Designing a minibinder for a cyanobacterial DUF192 protein

The binder covers a surface made mostly of loops, with a few strand residues among them, on a DUF192 domain-containing protein from Cyanobacterium. Aromatic rings and prolines lie there beside acidic and basic side chains.

Target sequence: MLRKSLNFFNKKYGLLIYSFGYFVLLSFPLMGCELDSSKADSPEVAVEKPHIIPELPITANTIINGEQIDLEVAKTSSQQAQGLMYRDSIAPHRGMLFPFEFPRRASFWMKNVSMPLDMIFLYGGEVVSVEANVPPCESEPCPIYGPEAIVDQVLELAGGRADELNIQQGDRISIQFLENNVK

Starting binder, 66 residues: MKFDKKKFKKLDKEDKKAVLKYARAFLGLDKKVSEEERQRFQNSWPPEVRKEREKFFKEILKEELQ

Modelled complex:
């Protein structure tokens, strides 16, 4: 979801700039520009965030090629925008699932992600595509990853895990959502 | 999460087709989709909003048949 909003931004919105002014120009006037993340580009906001980021609870898993992968599930737009940002690592038996209530084109990026990731795009349990060993973003604007097709979930694993698990386009993956956070 | 027909209406033609195909698979209305496959579509999200997803998908399919 949030990546889709960023997609508006990176979709070259204006690739052709349908507005005549350089709307980005007015670093002065202000309010709209400030709301457009000019302020969010401020170094003191994102760049120096603490390394300690609360993990999401494990509320799903999947078994791929005989191995169980425990999944943090990013359900809200803010959780999906955060993703695996500021994490130092992710264990080989762990991953993050980005389910969409409404199937859509997904645009993912590596902003503030300091480790390589595998991105696995799903449609009805079928792997639509895999972006393997996607590197950290070195400078903005960050590259966007995602198929030109509608997906209903994205699965992120540590870089290299998709190959180790032999995950390929056309494979079928079943997600098991866990009940009972009582404990 | 609130489903919004406006978001669906703003999709381009190919994306609308893909969403409608998804909706038919989700609802069990696509003869090419087995029940096992339908369950995978149903299990793409935690089950607590399944009824709301069904309602939304039925609504957009109804409008597109008109």
């Amino acid at each position: 979801m949030l990546r889709k909003s960023l997609n508006f931004f990176n979709k070259k919105y204006g690739l052709l700039i349908y507005s005549f002014g350089y709307f980005v120009l007015l670093s002065f006037p202000l309010m709209g520009c400030e709301l457009d993340s000019s302020k969010a580009d401020s170094p003191e906001v994102a760049v120096e965030k603490p390394h300690i980021i609360p993990e999401l609870p494990i509320t799903a898993n999947t078994i791929i090629n005989g191995e169980q992968i425990d999944l943090e599930v990013a359900k809200t737009s803010s959780q999906q925008a955060q993703g695996l940002m500021y994490r130092d690592s992710i264990a080989p038996h762990r991953g993050m699932l980005f389910p969409f209530e409404f199937p859509r084109r997904a645009s993912f990026w590596m902003k503030n992600v300091s480790m390589p990731l595998d991105m696995i795009f799903l449609y009805g349990g079928e792997v639509v595509s895999v972006e393997a060993n996607v590197p950290p973003c070195e400078s903005e604007p960050c590259p966007i990853y995602g198929p030109e097709a509608i997906v209903d979930q994205v699965l992120e694993l540590a870089g290299g895990r998709a190959d180790e698990l032999n995950i390929q386009q056309g494979d079928r993956i079943s997600i098991q959502f866990l009940e009972n956070n009582v404990k | 999460m609130k489903f919004d027909k406006k978001k669906f209406k703003k999709l381009d033609k190919e994306d609308k087709k893909a969403v409608l195909k998804y909706a038919r698979a989700f609802l069990g209305l696509d003869k090419k989709v087995s029940e096992e496959e339908r369950q995978r579509f149903q299990n793409s999200w935690p089950p607590e909003v399944r009824k709301e997803r069904e309602k939304f998908f039925k609504e957009i399919l109804k409008e597109e048949l008109q």

All structures and effects on binding described here come from computation, not experiment. Each variant carries mutations in the binder and is compared with the reference, the best design up to that point. Residues numbered above 66 always belong to the target.

What do M1->S at the N-terminus, K7->I in helix 1 and F57->L in helix 4 do together? Result: The variant ranks lower. I7 gains contact with target F102, but S1 only grazes E101, against which methionine packed, and L57 loses the phenylalanine's contact with P103. Shrinking two hydrophobic side chains may cost more than isoleucine adds.

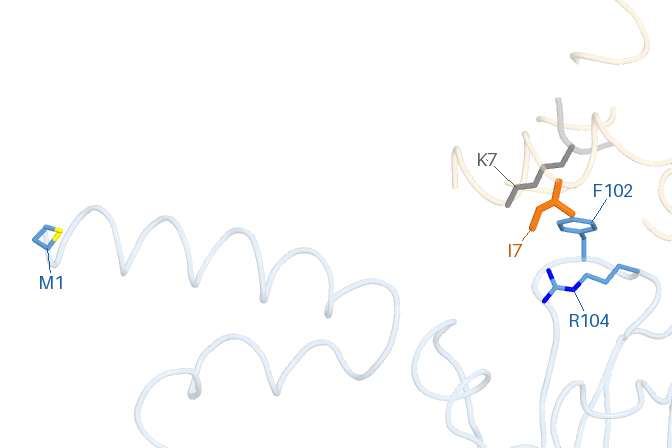
K7->I near target F102 and R104, with the old side chain gray, the new one orange and target residues blue. The close-ups each come from a single predicted structure, whose polar contacts are dashed; the discussion ignores those that don't recur across predictions.

How does P46->S, in the loop after helix 3, fare? Result: Predicted affinity is about unchanged. Proline rests on target K75 and F177, whereas serine keeps only F177. Other contacts shift without evident net benefit, and the starting design remains the reference.

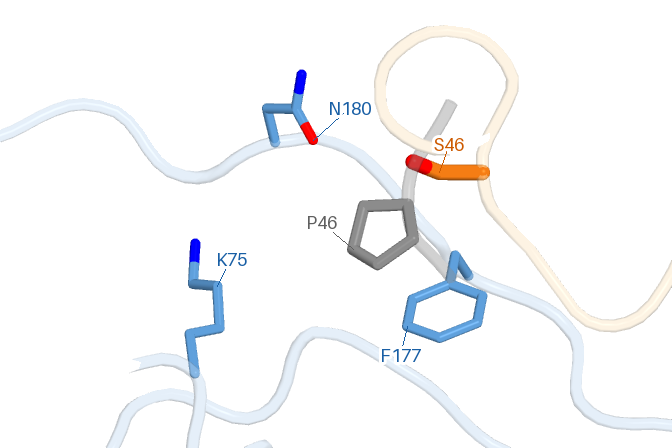
P46->S with target K75, F177 and N180.

What follows from V19->E in helix 2, S44->N in helix 3 and P47->R in helix 4? Result: Predicted affinity falls sharply, and no reliable binding pose emerges. In the reference, V19 lies against target F102, S44 fits against D152 and Q153, and P47 has no stable contact. A charge beside F102 or crowding at position 44 could be responsible.

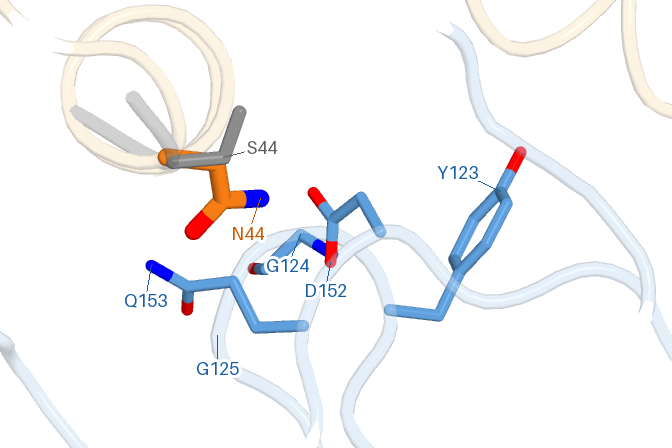
S44->N, laid onto the earlier pose, with target Y123, D152 and Q153.

What happens with Y22->M in helix 2? Result: This variant ranks far lower and cannot be placed on the target with confidence. The tyrosine packs against target P103, Y123 and D152 and hydrogen-bonds to D152. Methionine offers neither a flat ring nor a hydroxyl, which suggests that one or both anchor the binder.

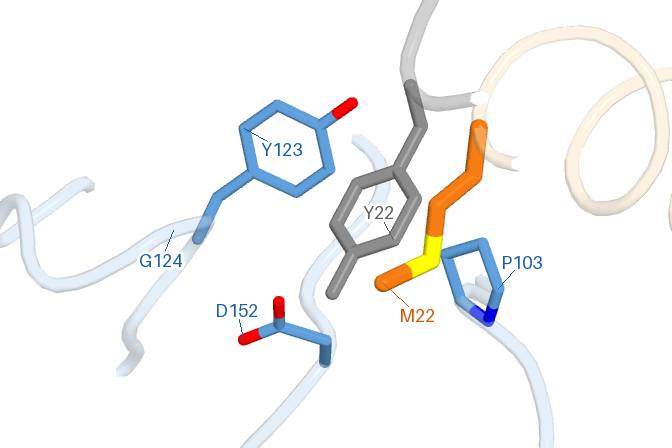
Y22->M with target P103, Y123 and D152.

What is the effect of R40->K in helix 3? Result: The mutation is predicted to diminish binding. Arginine lies against target G125 and R172 despite the like charge, while lysine makes no lasting contact, and binder F41 loses touch with Y123. Flat guanidinium groups can stack, which may explain why keeping the charge is not enough.

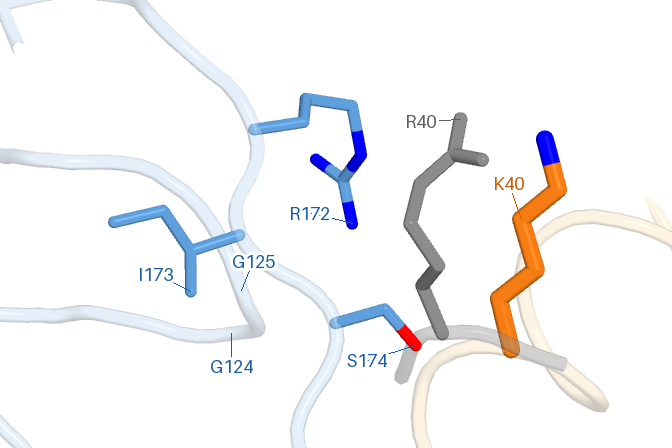
R40->K with target G125 and R172.

How does W45->Y, in the loop after helix 3, compare? Result: Predicted affinity rises, and this variant becomes the reference. Tryptophan packs against target K75, P99, F100 and E101; tyrosine lightly touches F100 through P103, D152 and F177. Binder S44 also trades its backbone hydrogen bond with Q153 for a bond to D152. The smaller ring may let the loop settle more comfortably.

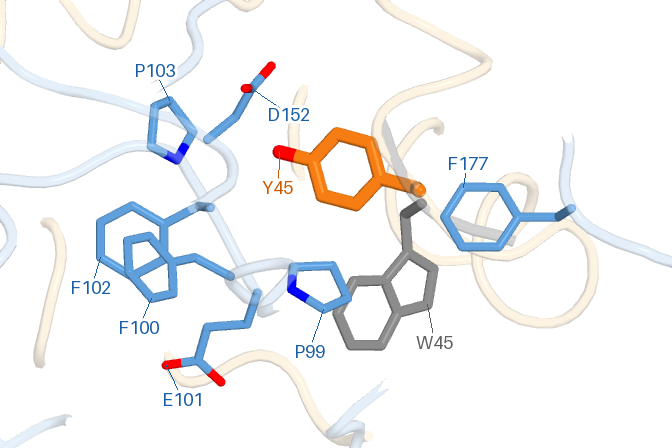
W45->Y with target P99 through P103, D152 and F177.

What does P46->S do now that its neighbor is Y45? Result: It is predicted to boost binding and is carried forward. Proline touches target P99 and F177, serine only F177, and binder P47 loses its contact with F177. These losses do not explain the gain. Since the mutation was neutral beside W45, its value appears to depend on its neighbor, perhaps through loop flexibility.

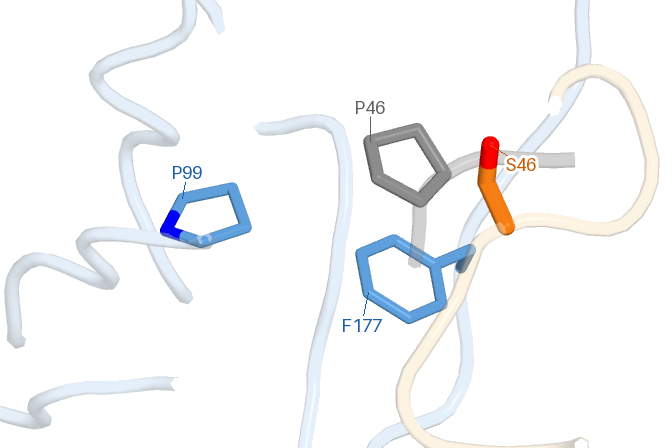
P46->S with target P99 and F177.

Where does F3->H, in the N-terminal loop, rank? Result: It ranks far lower. Histidine actually sits closer against target E101, which phenylalanine only brushes. Elsewhere, the binder's S44 bond to D152 and F57 contact with P103 disappear, while Y45 and R53 gain contacts. The local picture does not account for so large a drop.

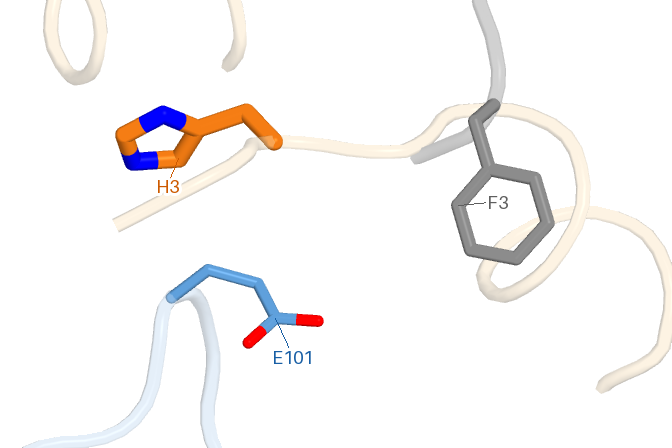
F3->H with target E101, the old binder laid onto the new pose.

What comes of S44->K at the end of helix 3? Result: Predicted affinity falls steeply, leaving no trustworthy pose. The reference serine hydrogen-bonds to target D152. Lysine might seem a natural partner for aspartate, but it is probably too long for this close approach, as the earlier variant containing asparagine also suggests.

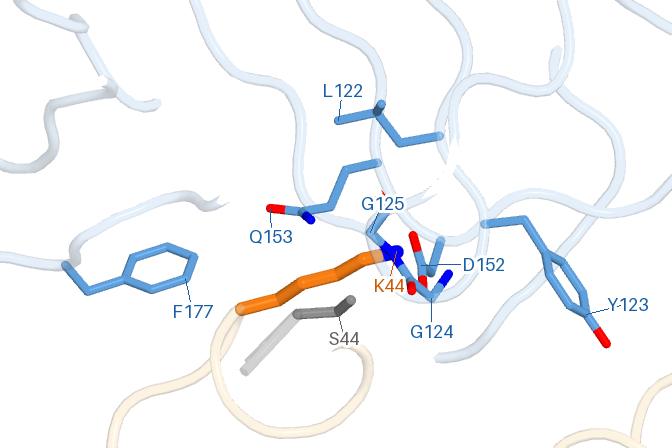
S44->K, laid onto the earlier pose, with target Y123, D152 and Q153.

How do A18->M in helix 2, R40->S in helix 3 and F56->W in helix 4 combine? Result: Together they are predicted to diminish binding. M18 keeps alanine's contact with target I150, and S40 hydrogen-bonds to R172 instead of packing against it. W56 loses the contact with F102, and binder D15 no longer packs against R105. Lost packing may outweigh the new bond.

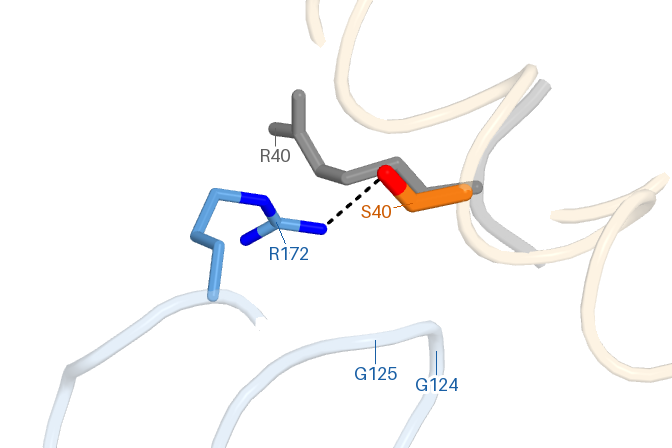
R40->S with target G124, G125 and R172.

What about K7->E in helix 1, R24->K in helix 2 and V49->T in helix 4? Result: The variant ranks higher, and all three mutations enter the reference. Position 7 gives up a salt bridge with target E101 but stays against F102, while positions 24 and 49 make no regular contact before or after. Binder M1 gains P99 and F100, and F8 gains F102, although S44, R53 and F57 each lose a contact. Closer N-terminal packing may help, but no single mutation can be credited.

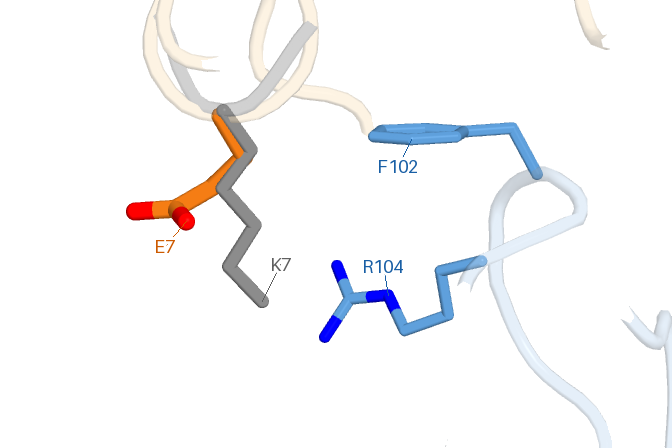
K7->E with target F102 and R104, the old binder laid onto the new pose.

What does R53->E in helix 4 do? Result: The ranking drops heavily, and the model finds no convincing pose. Arginine hydrogen-bonds to the backbone of target E101. Glutamate cannot donate that bond and brings negative charge toward an acidic residue, so both effects probably count against it.

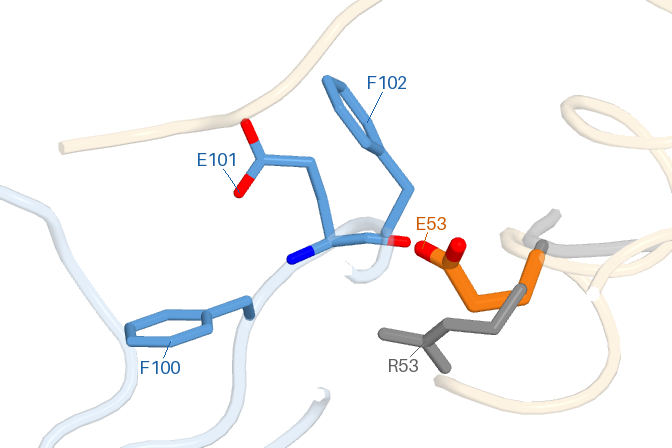
R53->E, laid onto the earlier pose, with target F100, E101 and F102.

How do F8->Y in helix 1, Y45->F in the loop and E48->K in helix 4 fare? Result: Predicted affinity holds roughly level, so the reference stays. Y8 keeps the contact with target F102, and K48 loses faint contacts with K75 and V182. F45 retains P99 and D152 and adds Q153, but lacks tyrosine's hydrogen bond to the F100 backbone. Binder R53 now bonds to that backbone, possibly compensating.

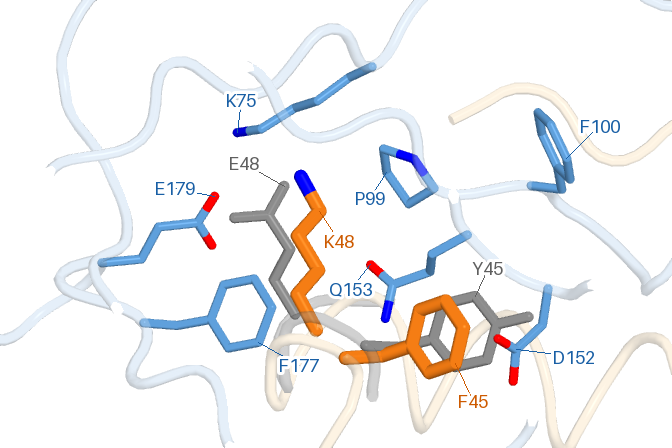
Y45->F and E48->K with target K75, P99, F100, D152 and Q153.

What is the outcome of A18->I and Y22->I in helix 2 with S44->A in helix 3? Result: The variant ranks far lower, with no dependable pose. In the reference, A18 meets target I150 and S44 has a backbone hydrogen bond with Q153. Losing the Y22 ring and its bond to D152 could be enough, given the result with methionine, though the other mutations may contribute.

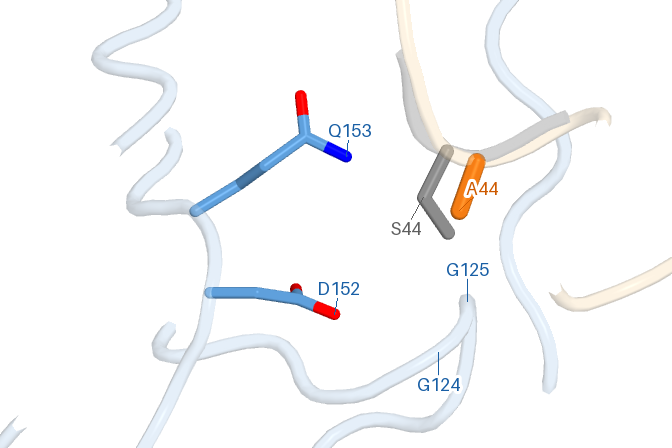
S44->A with target G124, G125, D152 and Q153.

What happens when the loop mutations F3->R and S46->M join F57->L in helix 4? Result: Predicted affinity falls a long way. The pose shifts, and M46 reaches target K75 as well as F177. However, R3 leaves E101 to graze S77, L57 loses F102, and binder M1 comes off P99 and F100. Removing two aromatic rings may loosen the hold on this loop.

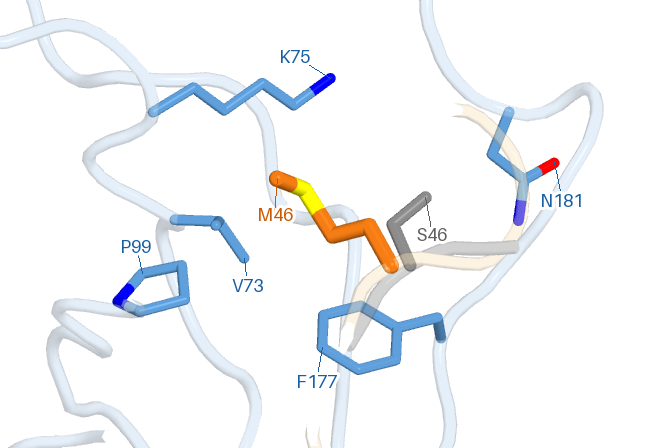
S46->M with target K75, P99 and F177.

How does D15->F in helix 2 compare? Result: It is predicted to diminish binding greatly. Phenylalanine packs against target R105 and I150 but cannot form aspartate's salt bridge with R105. The binder shifts, with M1 losing P99 and E101 and E7 losing F102. The charge pair probably helps hold helix 2 in position.

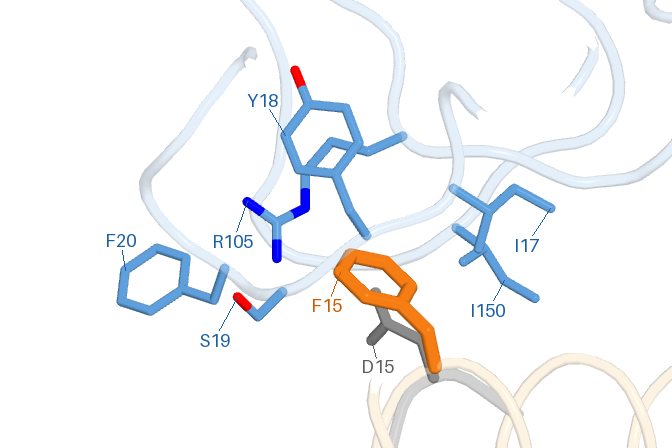
D15->F with target R105 and I150, the old binder laid onto the new pose.

What does K17->E in helix 2 do? Result: The ranking is essentially unmoved, and the reference stays. Neither side chain makes a persistent contact with the target, which probably explains why reversing the charge matters so little.

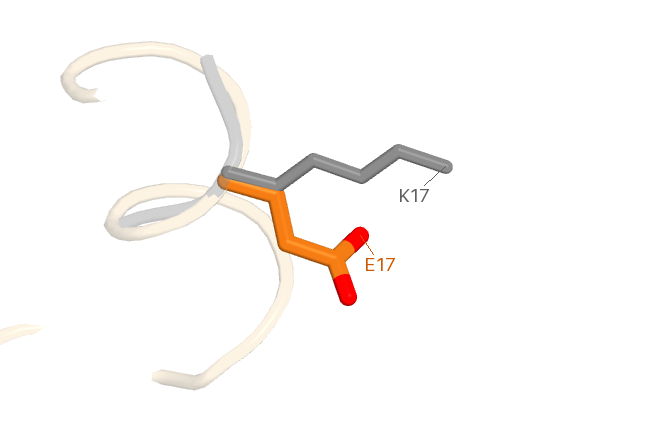
K17->E, with no target residue close enough to be drawn.

The best design overall carries K7->E, R24->K, W45->Y, P46->S and V49->T. It ranks far higher than the start, and its interface is predicted with confidence.

Final binder: MKFDKKEFKKLDKEDKKAVLKYAKAFLGLDKKVSEEERQRFQNSYSPETRKEREKFFKEILKEELQ

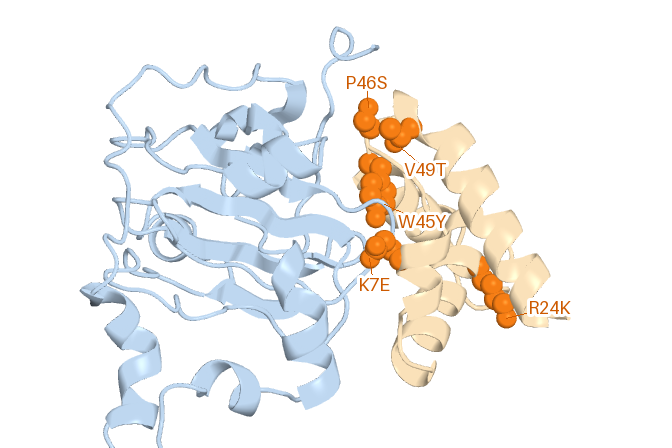
The final complex, with the target pale blue, the binder pale orange and side chains that differ from the start as orange spheres.

The predictions favor a binder that covers the target's P99 to P103 stretch with mostly hydrophobic side chains: M1, F3, F8, V19, F56 and F57. Three polar anchors accompany them: tyrosine at 22, packed against P103 and Y123 and bonded to D152; aspartate at 15, paired with R105; and arginine at 53, donating a hydrogen bond to the E101 backbone.

Along helix 3 and the following loop, they favor arginine at 40 against target R172 and a small serine at 44 near D152 and Q153. Position 45 prefers tyrosine to tryptophan, with phenylalanine possibly tolerated, and serine at 46 helps beside that tyrosine. Binder A18 and F41 complete the contact with I150 and Y123.

The predictions argue against removing the ring at 22, the acid at 15 or the arginines at 40 and 53, and against a long side chain at 44 or histidine at 3. Leucine at 57 appears only in lower-ranking combinations, so the case against it is less certain.